Scientist: What are we binding, and where does the design start? The target is an AlpA family phage regulatory protein from Sphaerotilus, and the sequence may be only one domain of it.
Target: MVSNTHPQATATPAPAEAKPDRLIRLAEVETLTGLKKSSLYNLLRAGKFVKPVRLSSRCTAWSYAAVQAWIQARITEAEAQQ
Starting antibody Fv, heavy and light chains: VH: EVQLQQSGPELVKPGASVKMSCKASGYMFLVHPMHWVKQKPGQGLEWIGYIRILYEETKYNEKFKGKATLTSDKSSSTAYMELSSLTSEDSAVYYCARGLAFDYWGQGTLVTVSA VL: DIVMTQSPATLSVTPGDRVSLSCRASQSVDKRLHWYRQKSHESPRLLIKYATRRDSGIPSRFSGSGSGSDFTLSINSVEPEDVGVYYCQNTYSEPLTFGSGTKLEIK

The predicted pose of the binder on its target:
């Protein structure tokens, strides 16, 4: 469990260090999030999911780093409710 | 180590605008909202608004709509606040603070609006 | 807007004293109430989040209690370094309002 409240001697990783990002397609997004296409697109229409990168008229992808950040934000929000 | 490093003090004239920065490090910038807080000398704290960086969503205290504009740059992990049409009432220290419970704060940016 | 009323405005104490600072919300904020200390010429520091949870690195002499609209920050043995202004903050609803502060002084 990652806590967002450690102002000094923290064990929090330094995720701001740039690891190379990569583009991922819908199937991998579904695997990472555990959500199906319809749920992801409902969230996207509501402005509650990562905006995709349109590579062509028929090729849509997402930033892996942004999808991971979205997942962590959901976990953080759930922990704040307890 | 989580750190929020704010830009240096600003001395500006009435009617001008100023844009200050808050550079984040030591955490996933996109995960946490960034809030901005005003403190006039010798006075309390007043919430200006936030930006949820992942969604590019801003919310403002009604008192600061039209005064403050919040933006961010994901590639540099930096949040910005621009204050417009400055008056002496805008002279204050401005803080950035992250998260749902403001667990980390920048060191503050002093803005002095001189007549 | 939810008004956060803090009392007393100033508290003068001797090191070692037990003190309690009050924060009352004009309507329920559930447990979305946070406490900060601001030392002179410094930015605020989170002490207690969600009414009762100490932030990491905060000494155990600090504790928070309450829910709904009445909240208390307690310091069971004040130390000289605790001088500063203490703020409570609502994050239940926007705008995210702060109380006017309690100034803690050492005699």
């Amino acid at each position: 469990m990652v806590s967002n409240t450690h102002p000094q001697a923290t064990a929090t990783p330094a995720p701001a260090e740039a690891k190379p990002d990569r583009l991922i397609r819908l199937a991998e997004v579904e695997t990472l999030t555990g959500l199906k296409k319809s749920s992801l697109y409902n969230l996207l229409r509501a402005g509650k999911f990562v905006k995709p990168v349109r590579l062509s008229s028929r090729c849509t992808a997402w930033s892996y780093a942004a999808v991971q950040a979205w997942i962590q934000a959901r976990i953080t929000e759930a922990e704040a409710q307890q | 180590e989580v750190q929020l490093q704010q830009s240096g003090p600003e001395l500006v004239k009435p009617g001008a605008s100023v844009k200050m920065s808050c550079k984040a490090s030591g955490y996933m910038f996109l995960v946490h909202p960034m809030h901005w807080v005003k403190q006039k000398p010798g006075q309390g704290l007043e919430w200006i608004g936030y930006i949820r960086i992942l969604y590019e969503e801003t919310k403002y205290n009604e008192k600061f709509k039209g005064k403050a504009t919040l933006t961010s740059d994901k590639s540099s992990s930096t949040a910005y606040m621009e204050l417009s049409s400055l008056t002496s009432e805008d002279s204050a220290v401005y803080y950035c603070a992250r998260g749902l419970a403001f667990d980390y704060w920048g060191q503050g940016t002093l803005v002095t609006v001189s007549a | 807007d939810i008004v956060m009323t803090q009392s007393p405005a100033t508290l003068s104490v001797t090191p070692g004293d037990r003190v309690s600072l009050s924060c009352r919300a004009s309507q329920s904020v559930d447990k979305r109430l946070h406490w900060y200390r601001q030392k002179s010429h410094e930015s605020p520091r989170l002490l207690i989040k969600y009414a009762t949870r100490r932030d990491s690195g905060i000494p155990s002499r600090f504790s928070g209690s309450g829910s709904g609209s009445d909240f208390t920050l307690s310091i069971n043995s004040v130390e000289p370094e605790d001088v500063g202004v203490y703020y409570c903050q609502n994050t239940y609803s926007e705008p995210l309002t702060f109380g006017s502060g309690t100034k803690l002084e050492i005699k």

Colleague: Residues are numbered sequentially along each chain. The starting design has no reliable placement on the target, so we can't say which of its side chains touch what. No measurement backs anything that follows: the structures and the binding outcomes are both computed.

Scientist: The first round's edit is light Y92N, in CDR-L3. What happens?

Colleague: Predicted binding is essentially unchanged, and the parent sequence stays as it was. The edit swaps a large aromatic side chain for a small polar one. The old contacts of Y92 are unknown, and N92 settles on no target residue. Perhaps this position simply lies away from the interface.

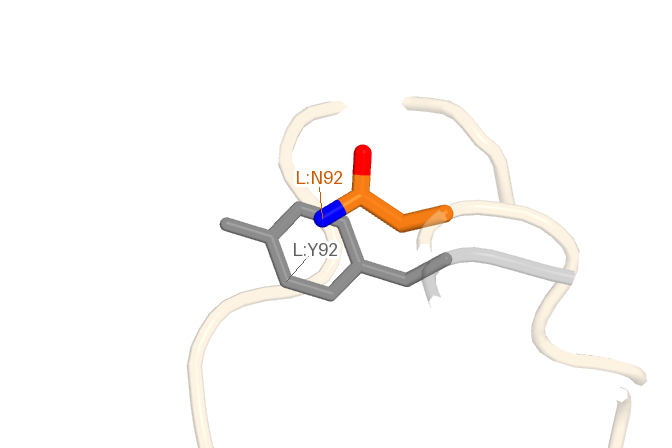
Light Y92N, with the old side chain in gray and the new one in orange; no target residue (these would be blue) is close enough to be drawn. The close-ups each come from a single predicted structure, whose polar contacts are dashed; a bond that most other predictions lack is treated as absent in the text.

Scientist: This round joins two edits, heavy L100W + light D30G. L100 is in CDR-H3 and D30 in CDR-L1.

Colleague: The modelled interface improves, and both edits are carried forward. The complex now has a readable pose. Heavy W100 lies against the target's E77 and A80, while light G30 has no steady partner. A broad aromatic ring can cover more surface than leucine, which may help, but the edits came together, so neither can take the credit yet.

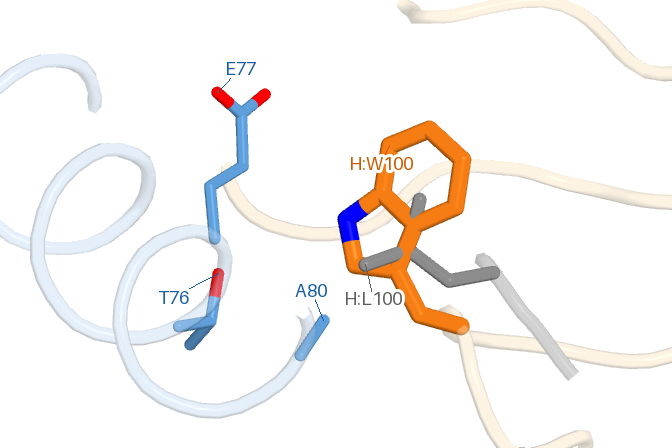
Heavy L100W beside target residues T76, E77 and A80.

Scientist: Now heavy V31L, in CDR-H1. That is one hydrophobic side chain for a slightly larger one.

Colleague: Predicted affinity decreases sharply, and the edit is dropped. In the parent sequence, heavy V31 nestles against the target's A69 and Q72. With L31 the model can't place the complex dependably, so there are no new contacts to read. The extra bulk may not fit in a tight spot.

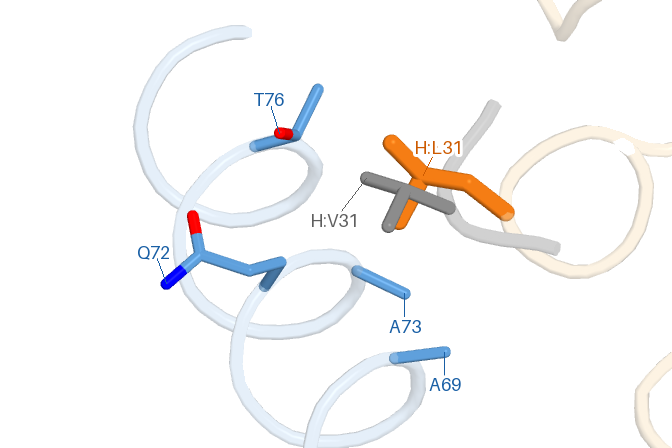
Heavy V31L near target residues A69, Q72, A73 and T76.

Scientist: What about heavy R52L, in CDR-H2?

Colleague: Predicted binding is weaker, so R52 stays. Its positive charge forms a salt bridge with the target's E77, although it also sits near K48, which has the same charge. Leucine can't make that salt bridge, and the pose becomes unreliable. Losing the charge pairing is the likely reason.

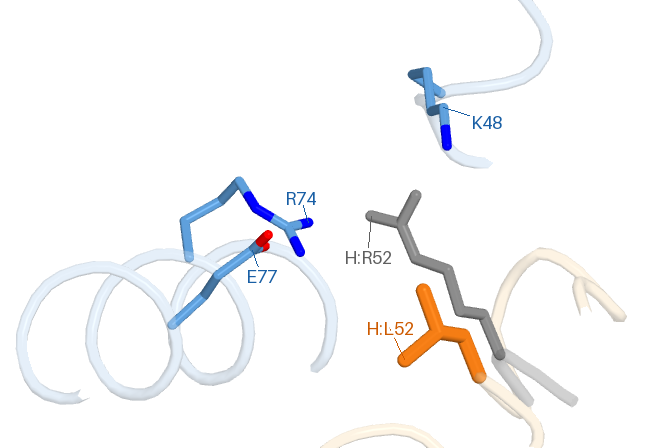
Heavy R52L near target residues K48, R74 and E77.

Scientist: Another pair: heavy L30Y + heavy Y55D. One is in CDR-H1, the other in CDR-H2.

Colleague: The modelled interface deteriorates badly, and neither edit is kept. Before, heavy L30 rests on the target's A69. Heavy Y55 touches K48, F49 and W70, with hydrogen bonds to the backbone of K48 and to W70. Afterwards no trustworthy pose remains. Both edits bring in polar groups where hydrophobic contact was being made, but the round can't say which does the harm.

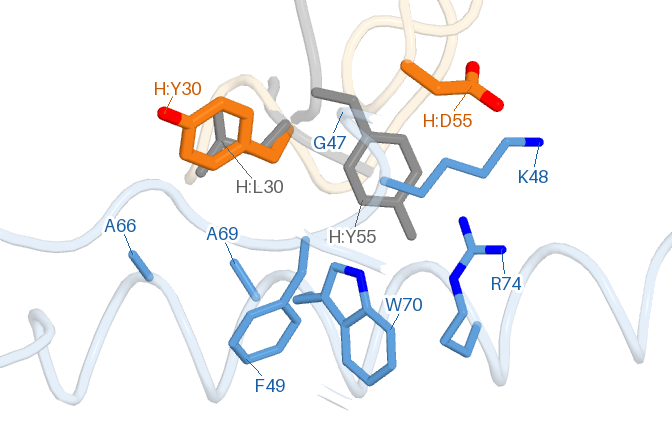
Heavy L30Y and heavy Y55D near target residues G47, K48, F49, A66, A69, W70 and R74.

Scientist: Back to position 31 with heavy V31E. Does a negative charge work there?

Colleague: Predicted affinity decreases, and valine stays. V31 had been touching the target's A69 and Q72; with E31 the pose can't be trusted. A charged side chain probably suits the small, nonpolar A69 poorly. The predicted loss is smaller than with leucine, which the contacts don't explain.

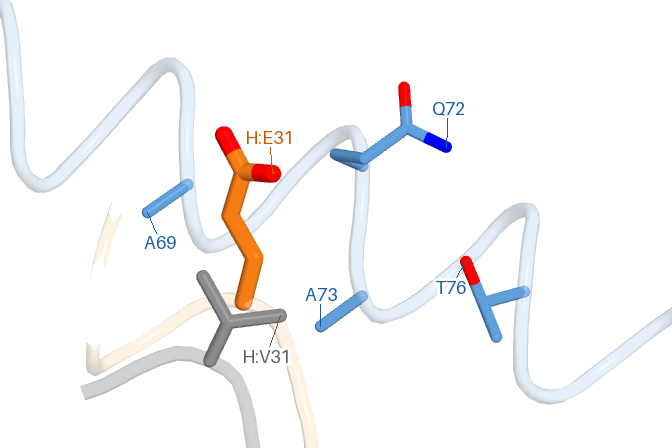
Heavy V31E near target residues A69, Q72, A73 and T76.

Scientist: On the light chain, take Y50A in CDR-L2. It removes nearly the whole side chain.

Colleague: Predicted binding barely moves, and the parent sequence is retained. Light Y50 leans on the target's A80, whereas A50 only grazes Q82. The pose shifts: light R32 loses a hydrogen bond to the backbone of Q81, while heavy V31 gains contact with A73. Those changes may roughly offset each other, which would suggest that the tyrosine ring adds little here.

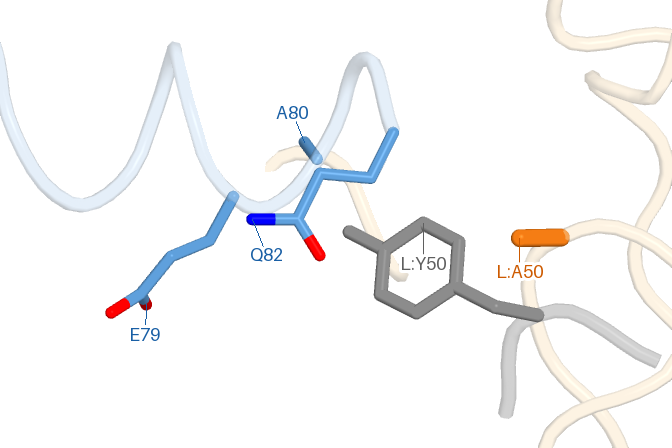
Light Y50A near target residues E79, A80 and Q82.

Scientist: Then heavy V31H + heavy L54M, which touches CDR-H1 and CDR-H2 at once.

Colleague: Predicted binding is much weaker, and both edits are discarded. V31 had been against the target's A69 and Q72, and L54 against W70. With H31 and M54 the model has no dependable pose. Histidine is bulkier and more polar than valine, so it may sit badly beside A69, but this round can't separate its effect from that of methionine.

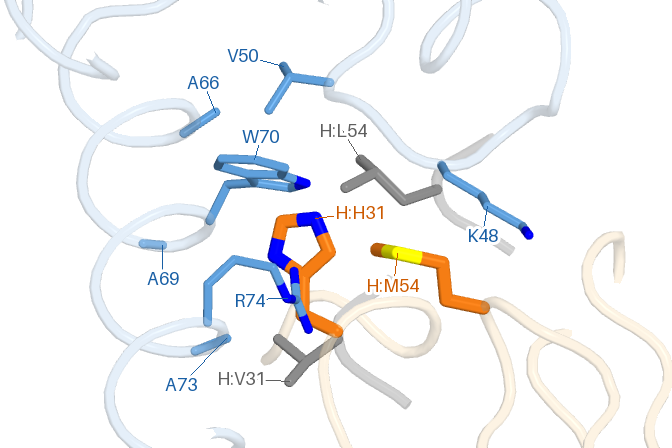
Heavy V31H and heavy L54M near target residues K48, V50, A66, A69, W70, A73 and R74.

Scientist: Light position 50 again, this time Y50K.

Colleague: The modelled interface improves, and K50 joins the parent sequence. Tyrosine only leaned on the target's A80. Lysine keeps that contact and adds a hydrogen bond to the backbone of E79. A long side chain with a polar end can plausibly do both jobs, which neither tyrosine nor alanine does in the models.

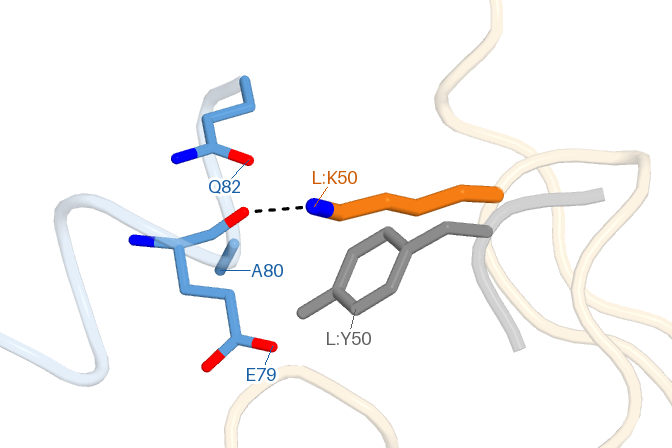
Light Y50K near target residues E79, A80 and Q82.

Scientist: Heavy Y55L comes alone this time. It gives up the hydroxyl and the ring.

Colleague: Predicted affinity increases, and L55 is carried forward. Y55 had hydrogen bonds to the backbone of K48 and to W70, and it touched both residues. L55 gives those up and sits against the target's K48 and F49 instead. The pose also shifts, bringing heavy L54 onto A69. Hydrophobic contact with F49 may be worth more here than the lost hydrogen bonds.

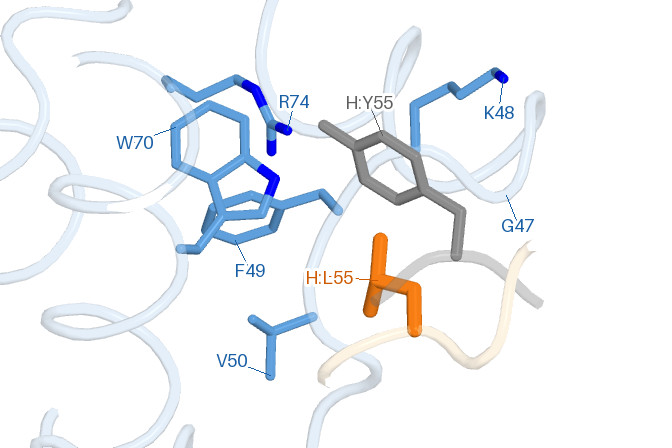
Heavy Y55L near target residues G47, K48, F49, V50, W70 and R74.

Scientist: This round pairs heavy Y27N + heavy L30F, both in CDR-H1.

Colleague: The modelled interface deteriorates severely, and the parent sequence is unchanged. Y27 only brushed the target's P15, and N27 holds nothing steadily. L30 had good contact with A69, but F30 just skims A16 and A69. The pose moves too, and heavy E57 loses its salt bridge with K48. Phenylalanine may be too bulky beside A69, though the paired edit leaves that unproven.

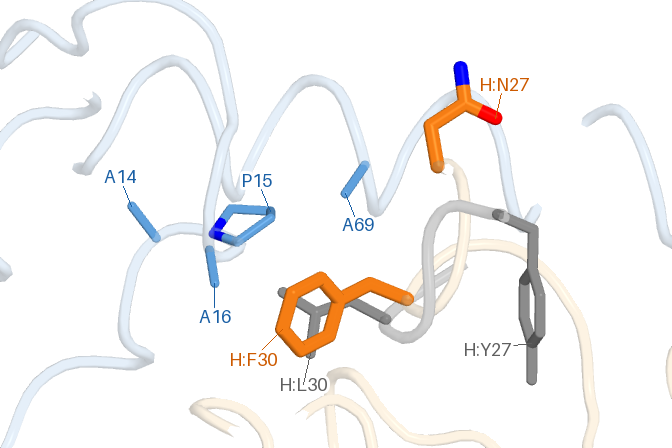
Heavy Y27N and heavy L30F near target residues A14, P15, A16 and A69.

Scientist: Heavy W100L puts the original leucine back in CDR-H3, on its own.

Colleague: Predicted binding is much weaker, so W100 stays. Tryptophan covers the target's E77 and A80; leucine reaches only A80. The pose shifts, with heavy V31 trading A69 for A73 and light K50 losing its contact with A80. Leucine is hydrophobic as well, so the breadth of the tryptophan ring is probably what matters. In this parent sequence, at least, the models clearly favor tryptophan.

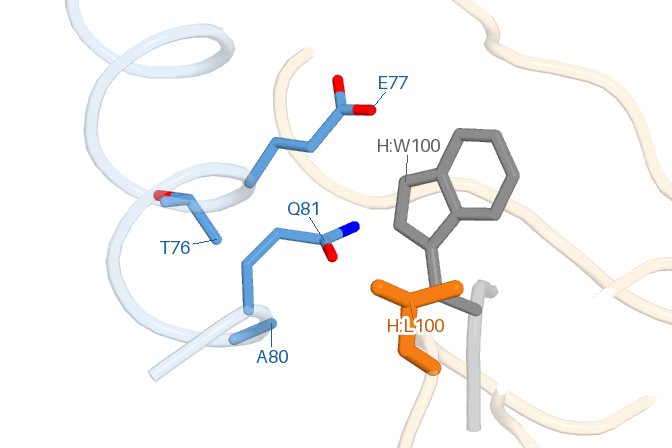
Heavy W100L near target residues T76, E77, A80 and Q81.

Scientist: And heavy W100H, which keeps an aromatic ring but a smaller one?

Colleague: Predicted affinity decreases, and tryptophan is kept. H100 still touches the target's E77 and A80 and even adds T76, in a shifted pose. The list of contacts therefore doesn't explain the loss. Histidine's ring is smaller and more polar, so it may bury less hydrophobic surface.

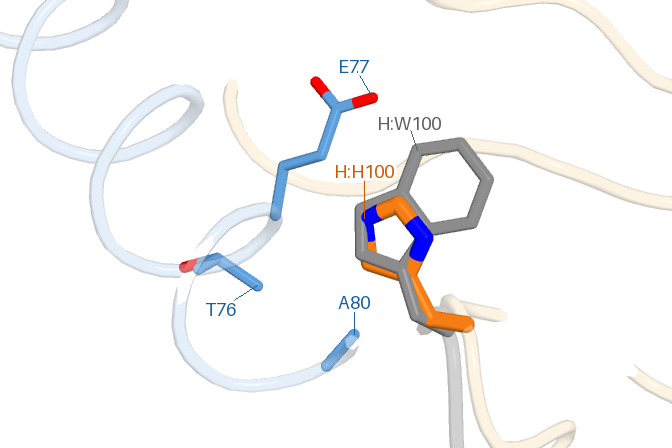
Heavy W100H near target residues T76, E77 and A80.

Scientist: Heavy E57Y, in CDR-H2, trades a negative charge for an aromatic ring.

Colleague: Predicted binding is weaker, and E57 remains. Glutamate forms a salt bridge with the target's K48; tyrosine touches K48 but can't pair with its charge. As the pose shifts, heavy L55 gains W70, while heavy L30 and V31 both lose A69. The missing charge pair is one likely cause, and the lost contacts at A69 may be another.

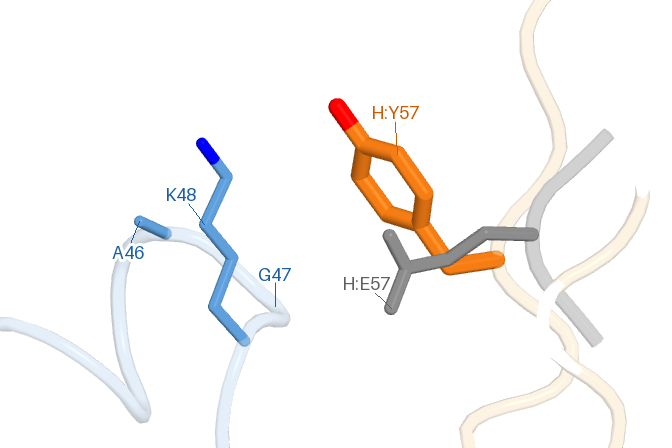
Heavy E57Y near target residues A46, G47 and K48.

Scientist: Heavy M28N, in CDR-H1, replaces a hydrophobic side chain with a small polar one.

Colleague: The modelled interface improves, and N28 enters the parent sequence. M28 had no steady partner on the target, and N28 makes only slight contact with A69. The pose shifts as well. Such a faint contact hardly accounts for the gain; a polar side chain may simply be more comfortable where little is buried.

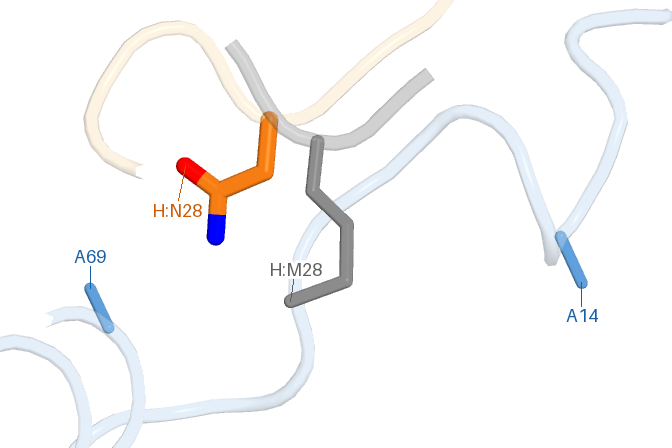
Heavy M28N near target residues A14 and A69.

Scientist: Light R32H, in CDR-L1?

Colleague: Predicted affinity stays about level, and R32 is retained. Arginine and histidine both rest against the target's Q81. Elsewhere, heavy L54 gains A66, and light K50 gains a hydrogen bond to the backbone of A80, yet the prediction doesn't rise. Contact with the uncharged Q81 may not depend on arginine's full charge.

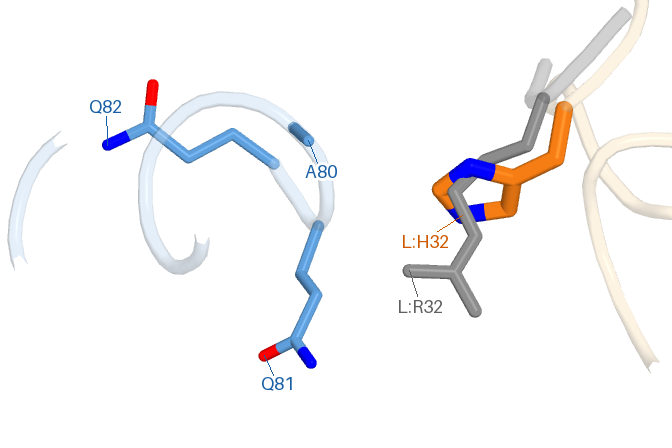
Light R32H near target residues A80, Q81 and Q82.

Scientist: Heavy R52G removes that side chain altogether.

Colleague: The modelled interface deteriorates, and arginine stays. R52 still has its salt bridge with the target's E77, now with the like-charged R74 nearby. G52 has no steady contact, and the pose shifts. Leucine also failed to help here, so the charge itself appears to matter, more than just filling the space.

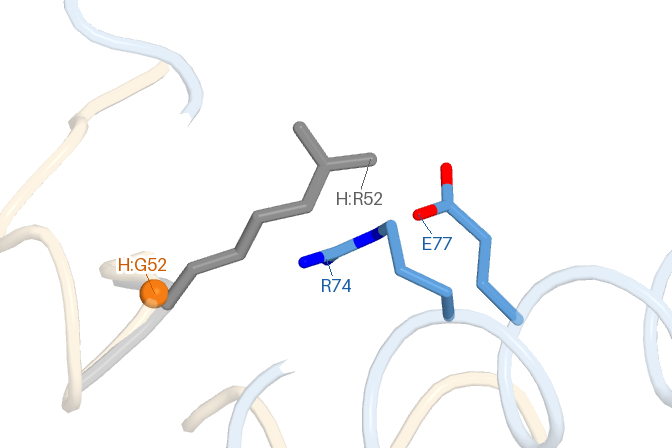
Heavy R52G near target residues R74 and E77.

Scientist: Heavy L54M, by itself now, is a change between two hydrophobic side chains.

Colleague: Predicted binding is weaker, and the parent sequence keeps L54. Leucine touches the target's A69 and W70. Methionine touches both and adds A66, in a shifted pose, so the contacts don't explain the drop. Methionine's greater flexibility might carry a cost.

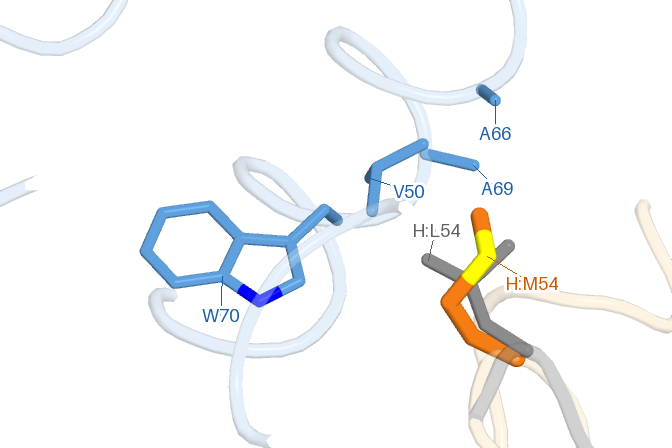
Heavy L54M near target residues V50, A66, A69 and W70.

Scientist: Which sequence comes out on top?

Colleague: The overall best is the parent sequence from the M28N round. It carries heavy L100W, Y55L and M28N with light D30G and Y50K, and its predicted binding is far stronger than the starting design's.
Best design, heavy and light chains: VH: EVQLQQSGPELVKPGASVKMSCKASGYNFLVHPMHWVKQKPGQGLEWIGYIRILLEETKYNEKFKGKATLTSDKSSSTAYMELSSLTSEDSAVYYCARGWAFDYWGQGTLVTVSA VL: DIVMTQSPATLSVTPGDRVSLSCRASQSVGKRLHWYRQKSHESPRLLIKKATRRDSGIPSRFSGSGSGSDFTLSINSVEPEDVGVYYCQNTYSEPLTFGSGTKLEIK

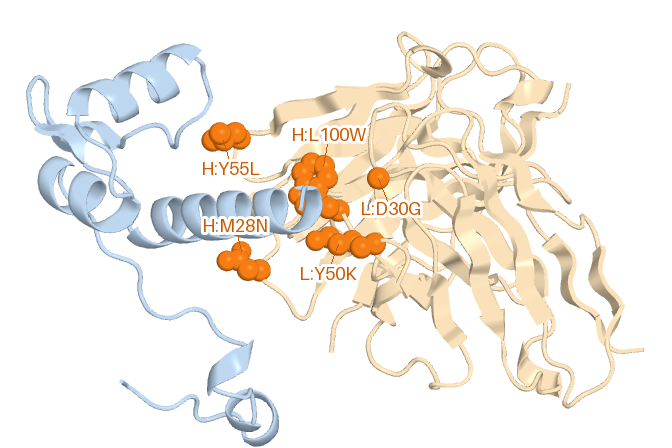
The whole final complex, with the target in pale blue, the binder in pale orange and the side chains that differ from the start as orange spheres.

Scientist: So what does this target want from a binder?

Colleague: The predictions favor a mostly hydrophobic heavy-chain surface against the target's helical stretch from A66 to Q81 and the nearby loop at K48 and F49, with a few well-placed charges.

At heavy 31 they favor valine against A69 and Q72; leucine and glutamate each do worse alone. Leucine at heavy 30 also meets A69, but its replacements were only tried in pairs, so that preference is less certain. Heavy 54 favors leucine over methionine, and heavy 55 favors leucine over tyrosine, beside K48 and F49.

Heavy 100 wants a broad, hydrophobic ring over E77 and A80: tryptophan beats both leucine and histidine. Heavy 52 wants a positive charge for E77, despite R74 close by. Glutamate at heavy 57 is also favored over tyrosine, although its salt bridge with K48 isn't among the confident contacts of the best design.

On the light chain, lysine at 50 is favored for reaching the backbone of E79 while touching A80. Position 32 accepts arginine or histidine against Q81, and position 92 seems tolerant. Asparagine at heavy 28 helps for reasons the contacts leave open, and the light D30G edit was never tested alone.

What to avoid, then, is extra bulk or charge at heavy 31, loss of the charge at heavy 52, and a smaller side chain at heavy 100. It's also unwise to judge an edit by its contacts alone: H100 and M54 both touch more of the target, yet are predicted to bind less well.